# Mutating a nanobody against a GNAT family protein

The target is a GNAT family protein from Betaproteobacteria.

Target sequence: MNIRRLLVSDAPAVQALRLAGLLEAPTAFGSSHEEEKDWPTSVVATLLQHGVDLAFFGAFRAQSLIGAVAFDRERVTHRSHKGLIWGMYVLPDYRSMGVARALLAHLLAFAADVPGVRQLNATVNSGNAIALRLFESFGFRAFGVEPDAMFIAGQFHSETHLCLHLSSTSTR

Starting nanobody, numbered sequentially rather than by an antibody scheme: QVQLQESGGGLVQAGGSLRLSCAASGNTYRLLVMGWYRQAPGKEREFVAAIDWDGQTNYADSVKGRFTISRDNAKNTVYLQMNSLKPEDTAVYYCASHFGGYWGQGTQVTVSS

This is the structural model for those sequences.
């Protein structure tokens, strides 16, 4: 298994993985398959051209993309010290093999080097104990539960909000 | 809860120009990618142009060199400058945001020969 930053040339694989996740595990995403299915692959490619403020990371087995996660710095002035983690998804056949852990570890190493970012935020479906434990194992702390955060297939879902403060003091 | 409002459509002669605007309001900190789509009567909706927060752009081949997308992040507004308009550009133009999660109601552009 290889973890790397996703490039423009990965856009078709990234889009396919995300659309599969939107169908298979809709509670893991803030948007729906219907909302995203009509974006052309070229728009996805545009998302992969960013510097340090937006980065997608992929897990590969051989040459196949099997999981992904995004780091996304908030753009508005008063929030630009914050990074968001979103789009974490691993194909069902590759779950419980440490893929999500490896993706998150890679993302955190990247985020530690992004100038001006001082904290990371994530939201997780409150019913997803595995994802909650994963984030907590990296030092994320839950700070709130948003009741009825999403309405999917006739059911309301709460979301747990987590934060990790990035502390770095440069000795150089 | 993002609301998108298009404006600037209308009737124009072939070879003319129009500028479309899309103003976003509400919870706008998630507006990383904004774009324009169009739909002519009896046809599927098609991509026109997109722009990300940092100004990186993408265009459909049919509009390259004629249309320019831009954005003003302080105003949460995206623009589509349409030059050298052709009758085949006639459509309802829709603004969309962030993986297609939010859509405007559309603005009609009609290019007469």

All structures and effects on binding described here are computed predictions, not measurements.

## Round 1: L32F+D52E+F99V

Once L32F+D52E+F99V is made, the predicted interaction with the target is severely undermined. In the starting binder, F99 in CDR3 rests against target L47 and W86, D52 in CDR2 hydrogen-bonds to target H50, and L32 in CDR1 grazes target D72 and R75. The variant cannot be placed reliably. Valine may be too short to replace the phenylalanine ring, but the other mutations could share the blame. The starting design remains the parent sequence.

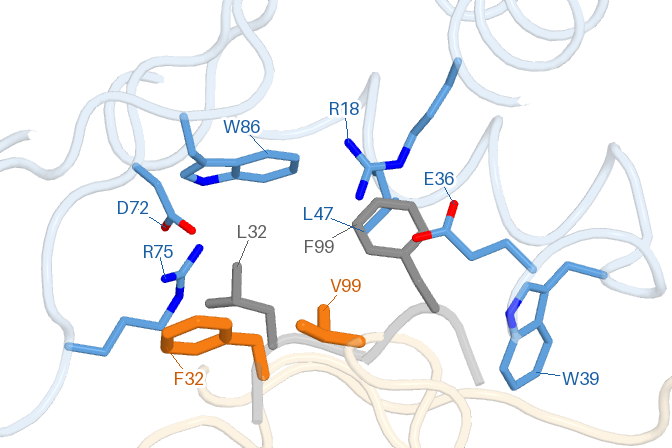
F99V and L32F near target L47, D72, R75 and W86, with old side chains gray, new ones orange and target residues blue. Only one of the repeated predictions is pictured each time, with dashes for its possible hydrogen bonds; the text goes by what most predictions agree on, which may be fewer bonds.

## Round 2: Y29M+D54E

For Y29M+D54E, predicted binding persists essentially unchanged. Binder Y29 in CDR1 only skims target E74, V76 and R79, whereas methionine settles against E74. In CDR2, E54 still touches target H50 but lacks the hydrogen bond D54 makes, while binder L32 gains contact with target L54. Small gains and losses may cancel, and neither mutation is kept.

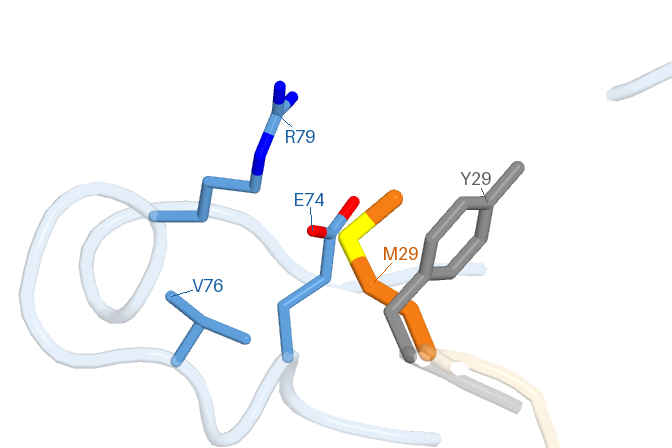
Y29M beside target E74, V76 and R79.

## Round 3: L32I+G35R+D52P+G101Y

Under L32I+G35R+D52P+G101Y, the modelled affinity moves sharply downward. No dependable binding geometry emerges, so only the old contacts offer clues. Binder G35 lies near target W39, where arginine may not fit, and proline at binder position 52 cannot reproduce a side-chain hydrogen bond to target H50. L32 and G101 begin with only marginal contacts. The parent sequence stands.

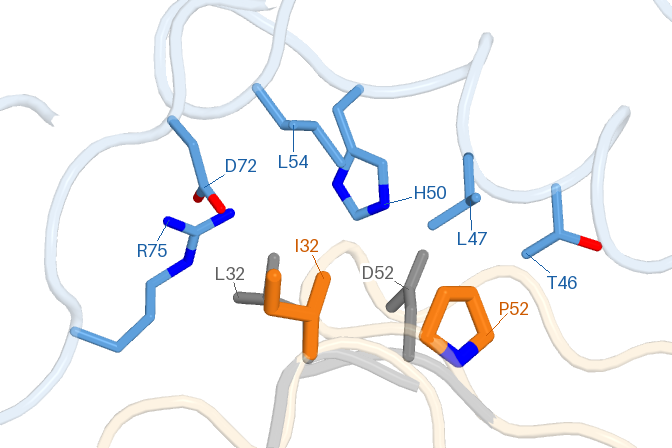
L32I and D52P laid onto the parent's pose, near target H50, D72 and R75.

## Round 4: D52S+G101L

With D52S+G101L, the binder's predicted affinity for the target falls. The mutations replace the aspartate bonded to target H50 and a CDR3 glycine that brushes target E35. Leucine could restrict the loop or sit poorly beside an acid, but the variant's placement is uncertain and the effects cannot be separated. The pair is dropped.

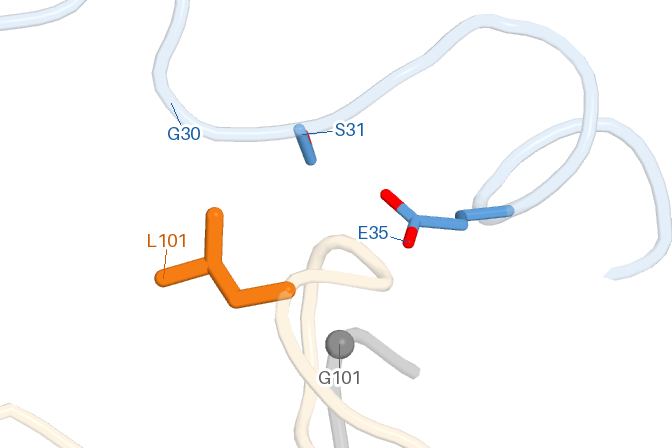
G101L near target G30, S31 and E35.

## Round 5: F99D+G101T

Once F99D+G101T is made, the computed interaction is greatly weakened. Aspartate puts a charge where the binder's phenylalanine covers the nonpolar target residues L47 and W86, which is plausibly costly, while threonine replaces the flexible glycine near target E35. Without a trustworthy model of the complex, this remains an inference. The parent sequence is unchanged.

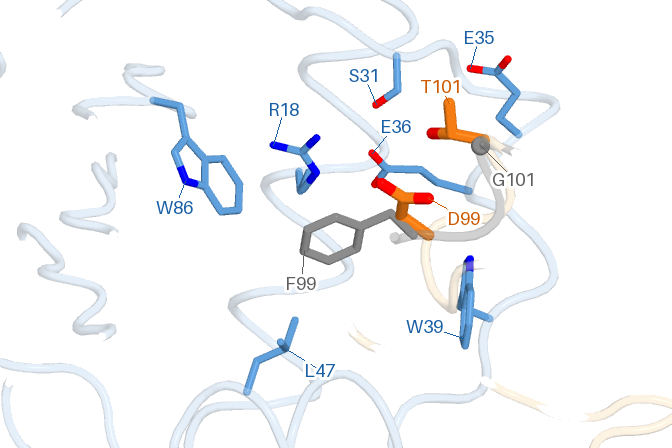
F99D and G101T laid onto the parent's pose, near target E35, L47 and W86.

## Round 6: Y29R+H98Y

For Y29R+H98Y, predicted binding improves relative to the parent sequence. In CDR3, H98 hardly reaches target W39, but the larger tyrosine lies against target E36, W39, V44 and L47. In CDR1, arginine turns a glancing contact into a salt bridge with target E74, although it also sits against the like-charged target R79.

Elsewhere, binder R30 gains contact with target W86, binder V33 with target V43, and framework Y37 hydrogen-bonds to the backbone of target D38. Both fuller nonpolar packing and charge pairing may contribute. This variant becomes the parent sequence.

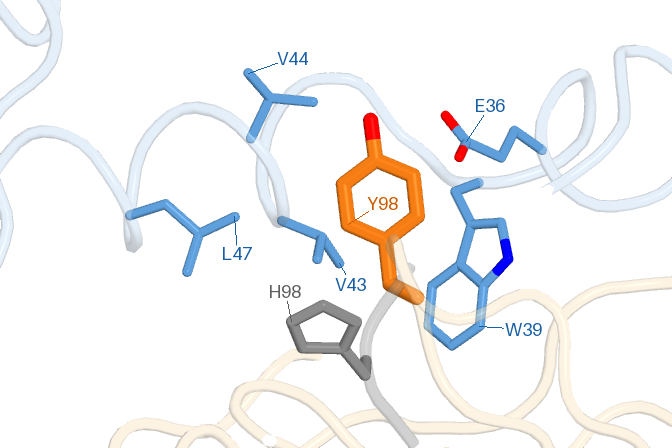
H98Y among target E36, W39, V43, V44 and L47.

## Round 7: R29S+G35S

Under R29S+G35S, the expected affinity moves steeply downward. Binder S29 makes only a hydrogen bond to target E74 in place of the salt bridge. Binder S35 presses on target W39 more than glycine does, yet binder V33 and Y37 lose contacts with target V43, D38 and W39. Even a small side chain at position 35 may displace its neighbours. Neither mutation is retained.

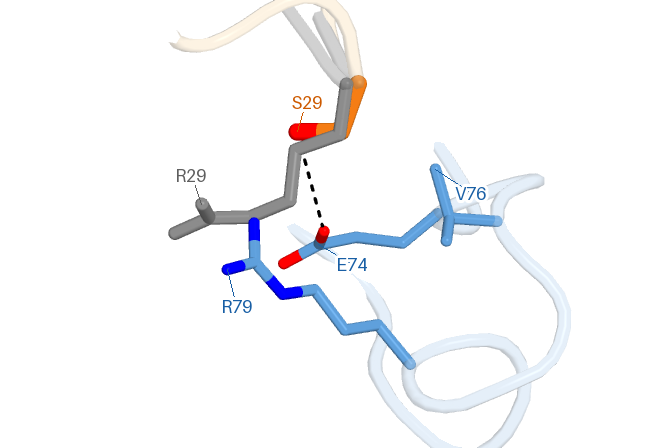
R29S beside target E74, V76 and R79.

## Round 8: Q56I+F99L+G100N

With Q56I+F99L+G100N, the predicted affinity rises. In CDR2, I56 sits against target T46, which glutamine scarcely reaches. Binder L99 gives up phenylalanine's contact with target L47, keeps target R18 and W86, and adds a backbone hydrogen bond to target S31. N100, like the glycine before it, stays peripheral.

Binder Y98 now also reaches target V43, while binder R30 leaves target W86. Leucine may preserve nonpolar packing while giving the tyrosine room, though its effect is not isolated. All three mutations enter the parent sequence.

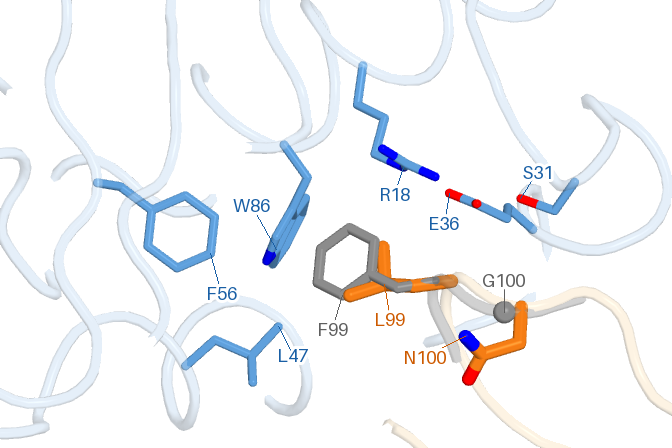
F99L and G100N near target R18, S31, L47 and W86.

## Round 9: D52S+D54N+I56N+N58T

Once D52S+D54N+I56N+N58T is made in CDR2, the modelled interaction is strengthened. S52 keeps the hydrogen bond to target H50 and adds packing against target T46 and H50. Where D54 merely touches target H50, N54 hydrogen-bonds to it and to the backbone of target Q49. N56 retains isoleucine's contact and bonds to the target backbone at T46 and Q49. T58 keeps target S42 and V43 and adds T46.

Neutral polar side chains probably suit this stretch because they can donate hydrogen bonds, which aspartate and isoleucine side chains ordinarily cannot. D52S, part of the loss in round 4, is evidently acceptable here. The set becomes the new parent sequence.

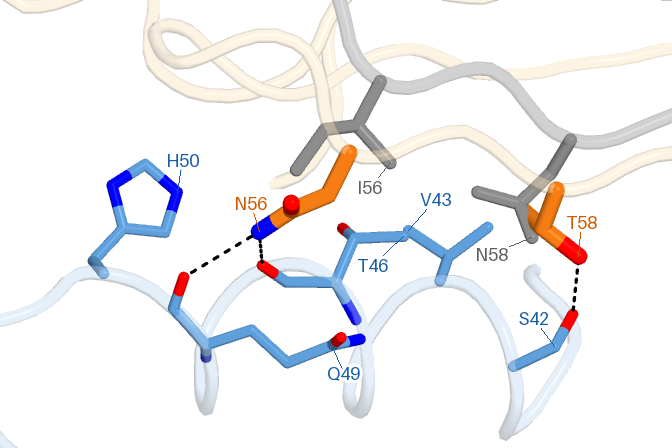
N58T and I56N along target S42, V43, T46 and Q49.

## Round 10: L32N+G35A+T57S+A96D

For L32N+G35A+T57S+A96D, predicted binding deteriorates greatly. Binder position 32 trades packing against target L47, D72 and W86 for hydrogen bonds to target D72 and R75. Binder A35 and D96 both meet target W39, while framework F47 loses that contact, and position 57 stays marginal. Lost nonpolar contact, crowding and a charge against tryptophan could each outweigh the new bonds. The parent sequence is kept.

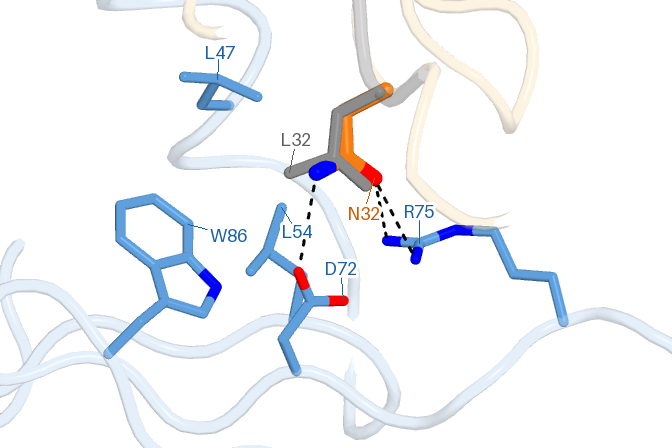
L32N near target L47, D72, R75 and W86.

## Round 11: V33T+S97T

Under V33T+S97T, the computed affinity hardly moves. Threonine at CDR1 position 33 loosens valine's contact with target L47, and binder L32 loses that contact too. CDR3 position 97 only grazes target W39 either way. These conservative mutations seem tolerated, but they are not carried forward.

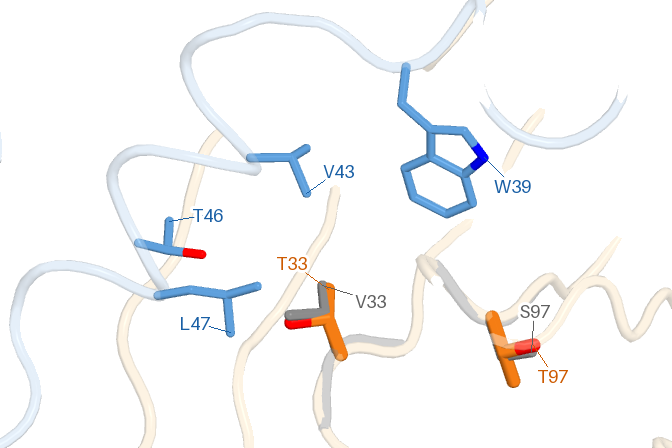
V33T and S97T near target W39, V43, T46 and L47.

## Round 12: R29S+T58N

With R29S+T58N, the predicted affinity falls a long way. In this parent sequence, binder R29 lies along target V76 and R79 and makes a backbone hydrogen bond to target R75, whereas serine makes only faint contact. Binder N58 keeps the bond to target S42 but loses target T46, and binder S52 and N56 lose hydrogen bonds as well. Threonine may help seat CDR2, though R29S could also explain the drop. Both are discarded.

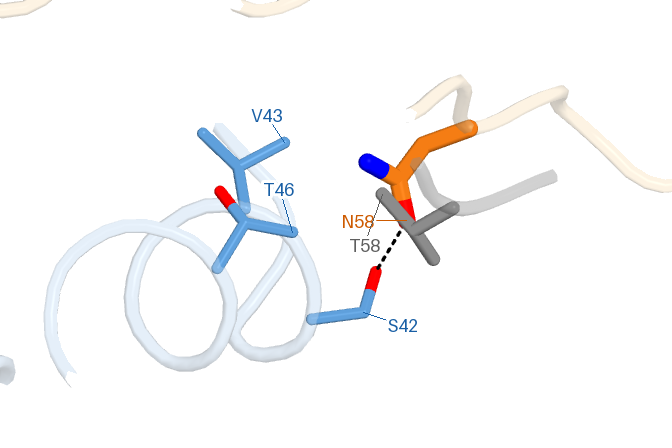
T58N beside target S42, V43 and T46.

## Round 13: S52D+N54F+S97L+Y98R

Once S52D+N54F+S97L+Y98R is made, the predicted interaction is badly undermined. The variant has no reliable docked arrangement. Phenylalanine cannot supply the side-chain hydrogen bonds of binder N54 to target Q49 and H50, and arginine brings charge to the largely nonpolar patch under binder Y98. Either is a plausible cause, and the parent sequence stays.

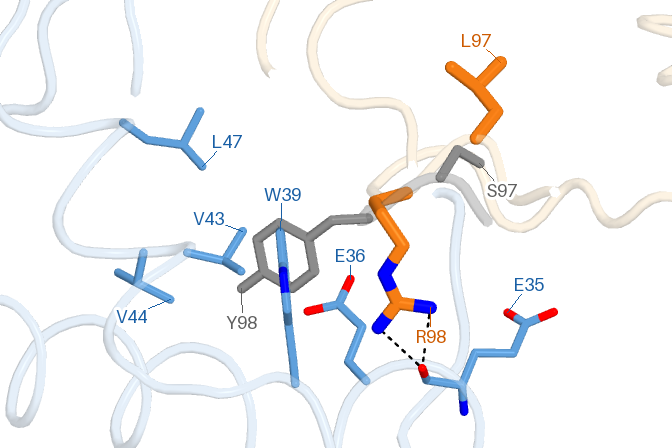
Y98R and S97L near target E36, W39, V44 and L47.

## Round 14: R30K+T57P+S97D+L99F

For R30K+T57P+S97D+L99F, modelled binding deteriorates sharply. Binder K30 loses arginine's contact with target L84. Binder F99 regains target L47, but neighbouring Y98 loses target V44, suggesting that the rings compete for space. Binder positions 57 and 97 remain at the fringe, so the contacts do not reveal what proline or aspartate costs. None of the mutations is kept.

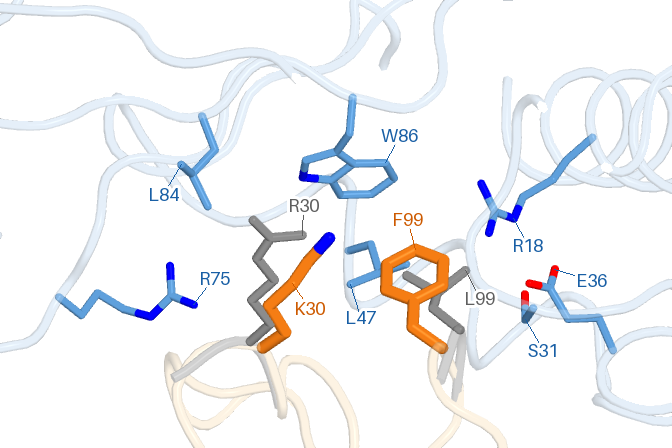
L99F and R30K near target R18, L47, L84 and W86.

## Round 15: V33Q+W53Y+N56S+L99F

Under V33Q+W53Y+N56S+L99F, the expected affinity moves far downward. Binder Q33 adds hydrogen bonds to target V43 and T46, and F99 spreads over more surface but loses the bond to target S31. In CDR2, Y53 loses tryptophan's contact with target H50, S56 loses asparagine's bonds to the target backbone, and S52 no longer bonds to H50. Disruption of CDR2 may outweigh the gains, and the variant is set aside.

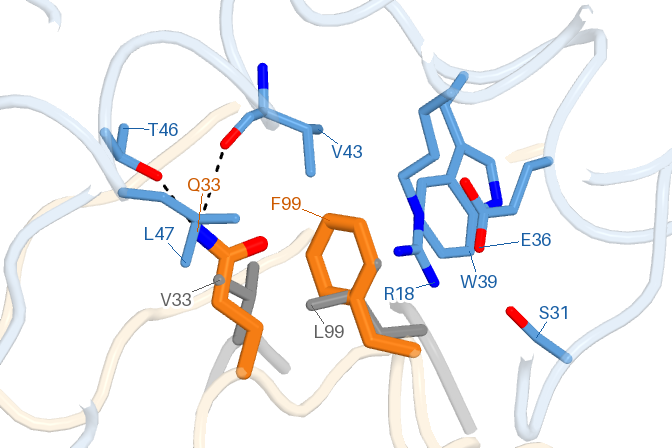
L99F and V33Q near target R18, V43, T46, L47 and W86.

## What the predictions favor

The best design is the parent sequence from round 9, predicted to bind far better than the start and modelled with a confident interface. It carries Y29R+D52S+D54N+Q56N+N58T+H98Y+F99L+G100N.

Final sequence: QVQLQESGGGLVQAGGSLRLSCAASGNTRRLLVMGWYRQAPGKEREFVAAISWNGNTTYADSVKGRFTISRDNAKNTVYLQMNSLKPEDTAVYYCASYLNGYWGQGTQVTVSS

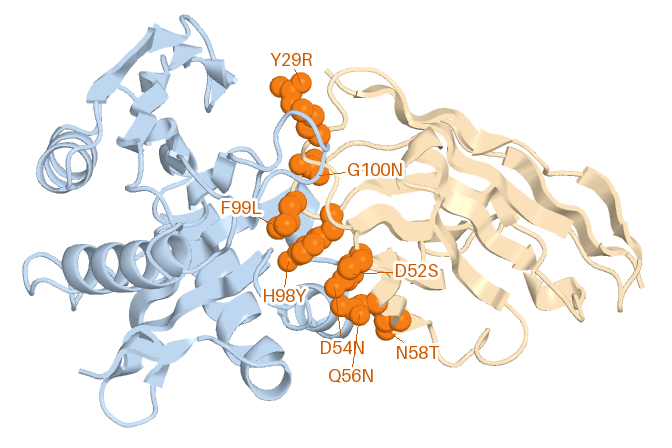
The final complex, with the target pale blue, the binder pale orange and side chains that differ from the start as orange spheres.

Because the mutations come in groups, preferences at single positions are inferences. In CDR3, the predictions favor tyrosine at 98 against target W39, V43, V44 and L47, with leucine beside it at 99 against target R18 and W86. Framework Y37 and F47 complete the packing around target W39. In CDR2, they favor neutral hydrogen-bond donors (S52, N54, N56 and T58) along target S42 to H50, with W53 against target H50 and R75. In CDR1, they favor a long arginine at 29 and a nonpolar leucine at 32.

Mutations to avoid, judging from the variants predicted to bind worse, include charges at binder positions 96 to 99, serine at 29, a return to phenylalanine at 99, and replacement of G35 or G101. New hydrogen bonds appear to help only when the surrounding packing and bonds survive.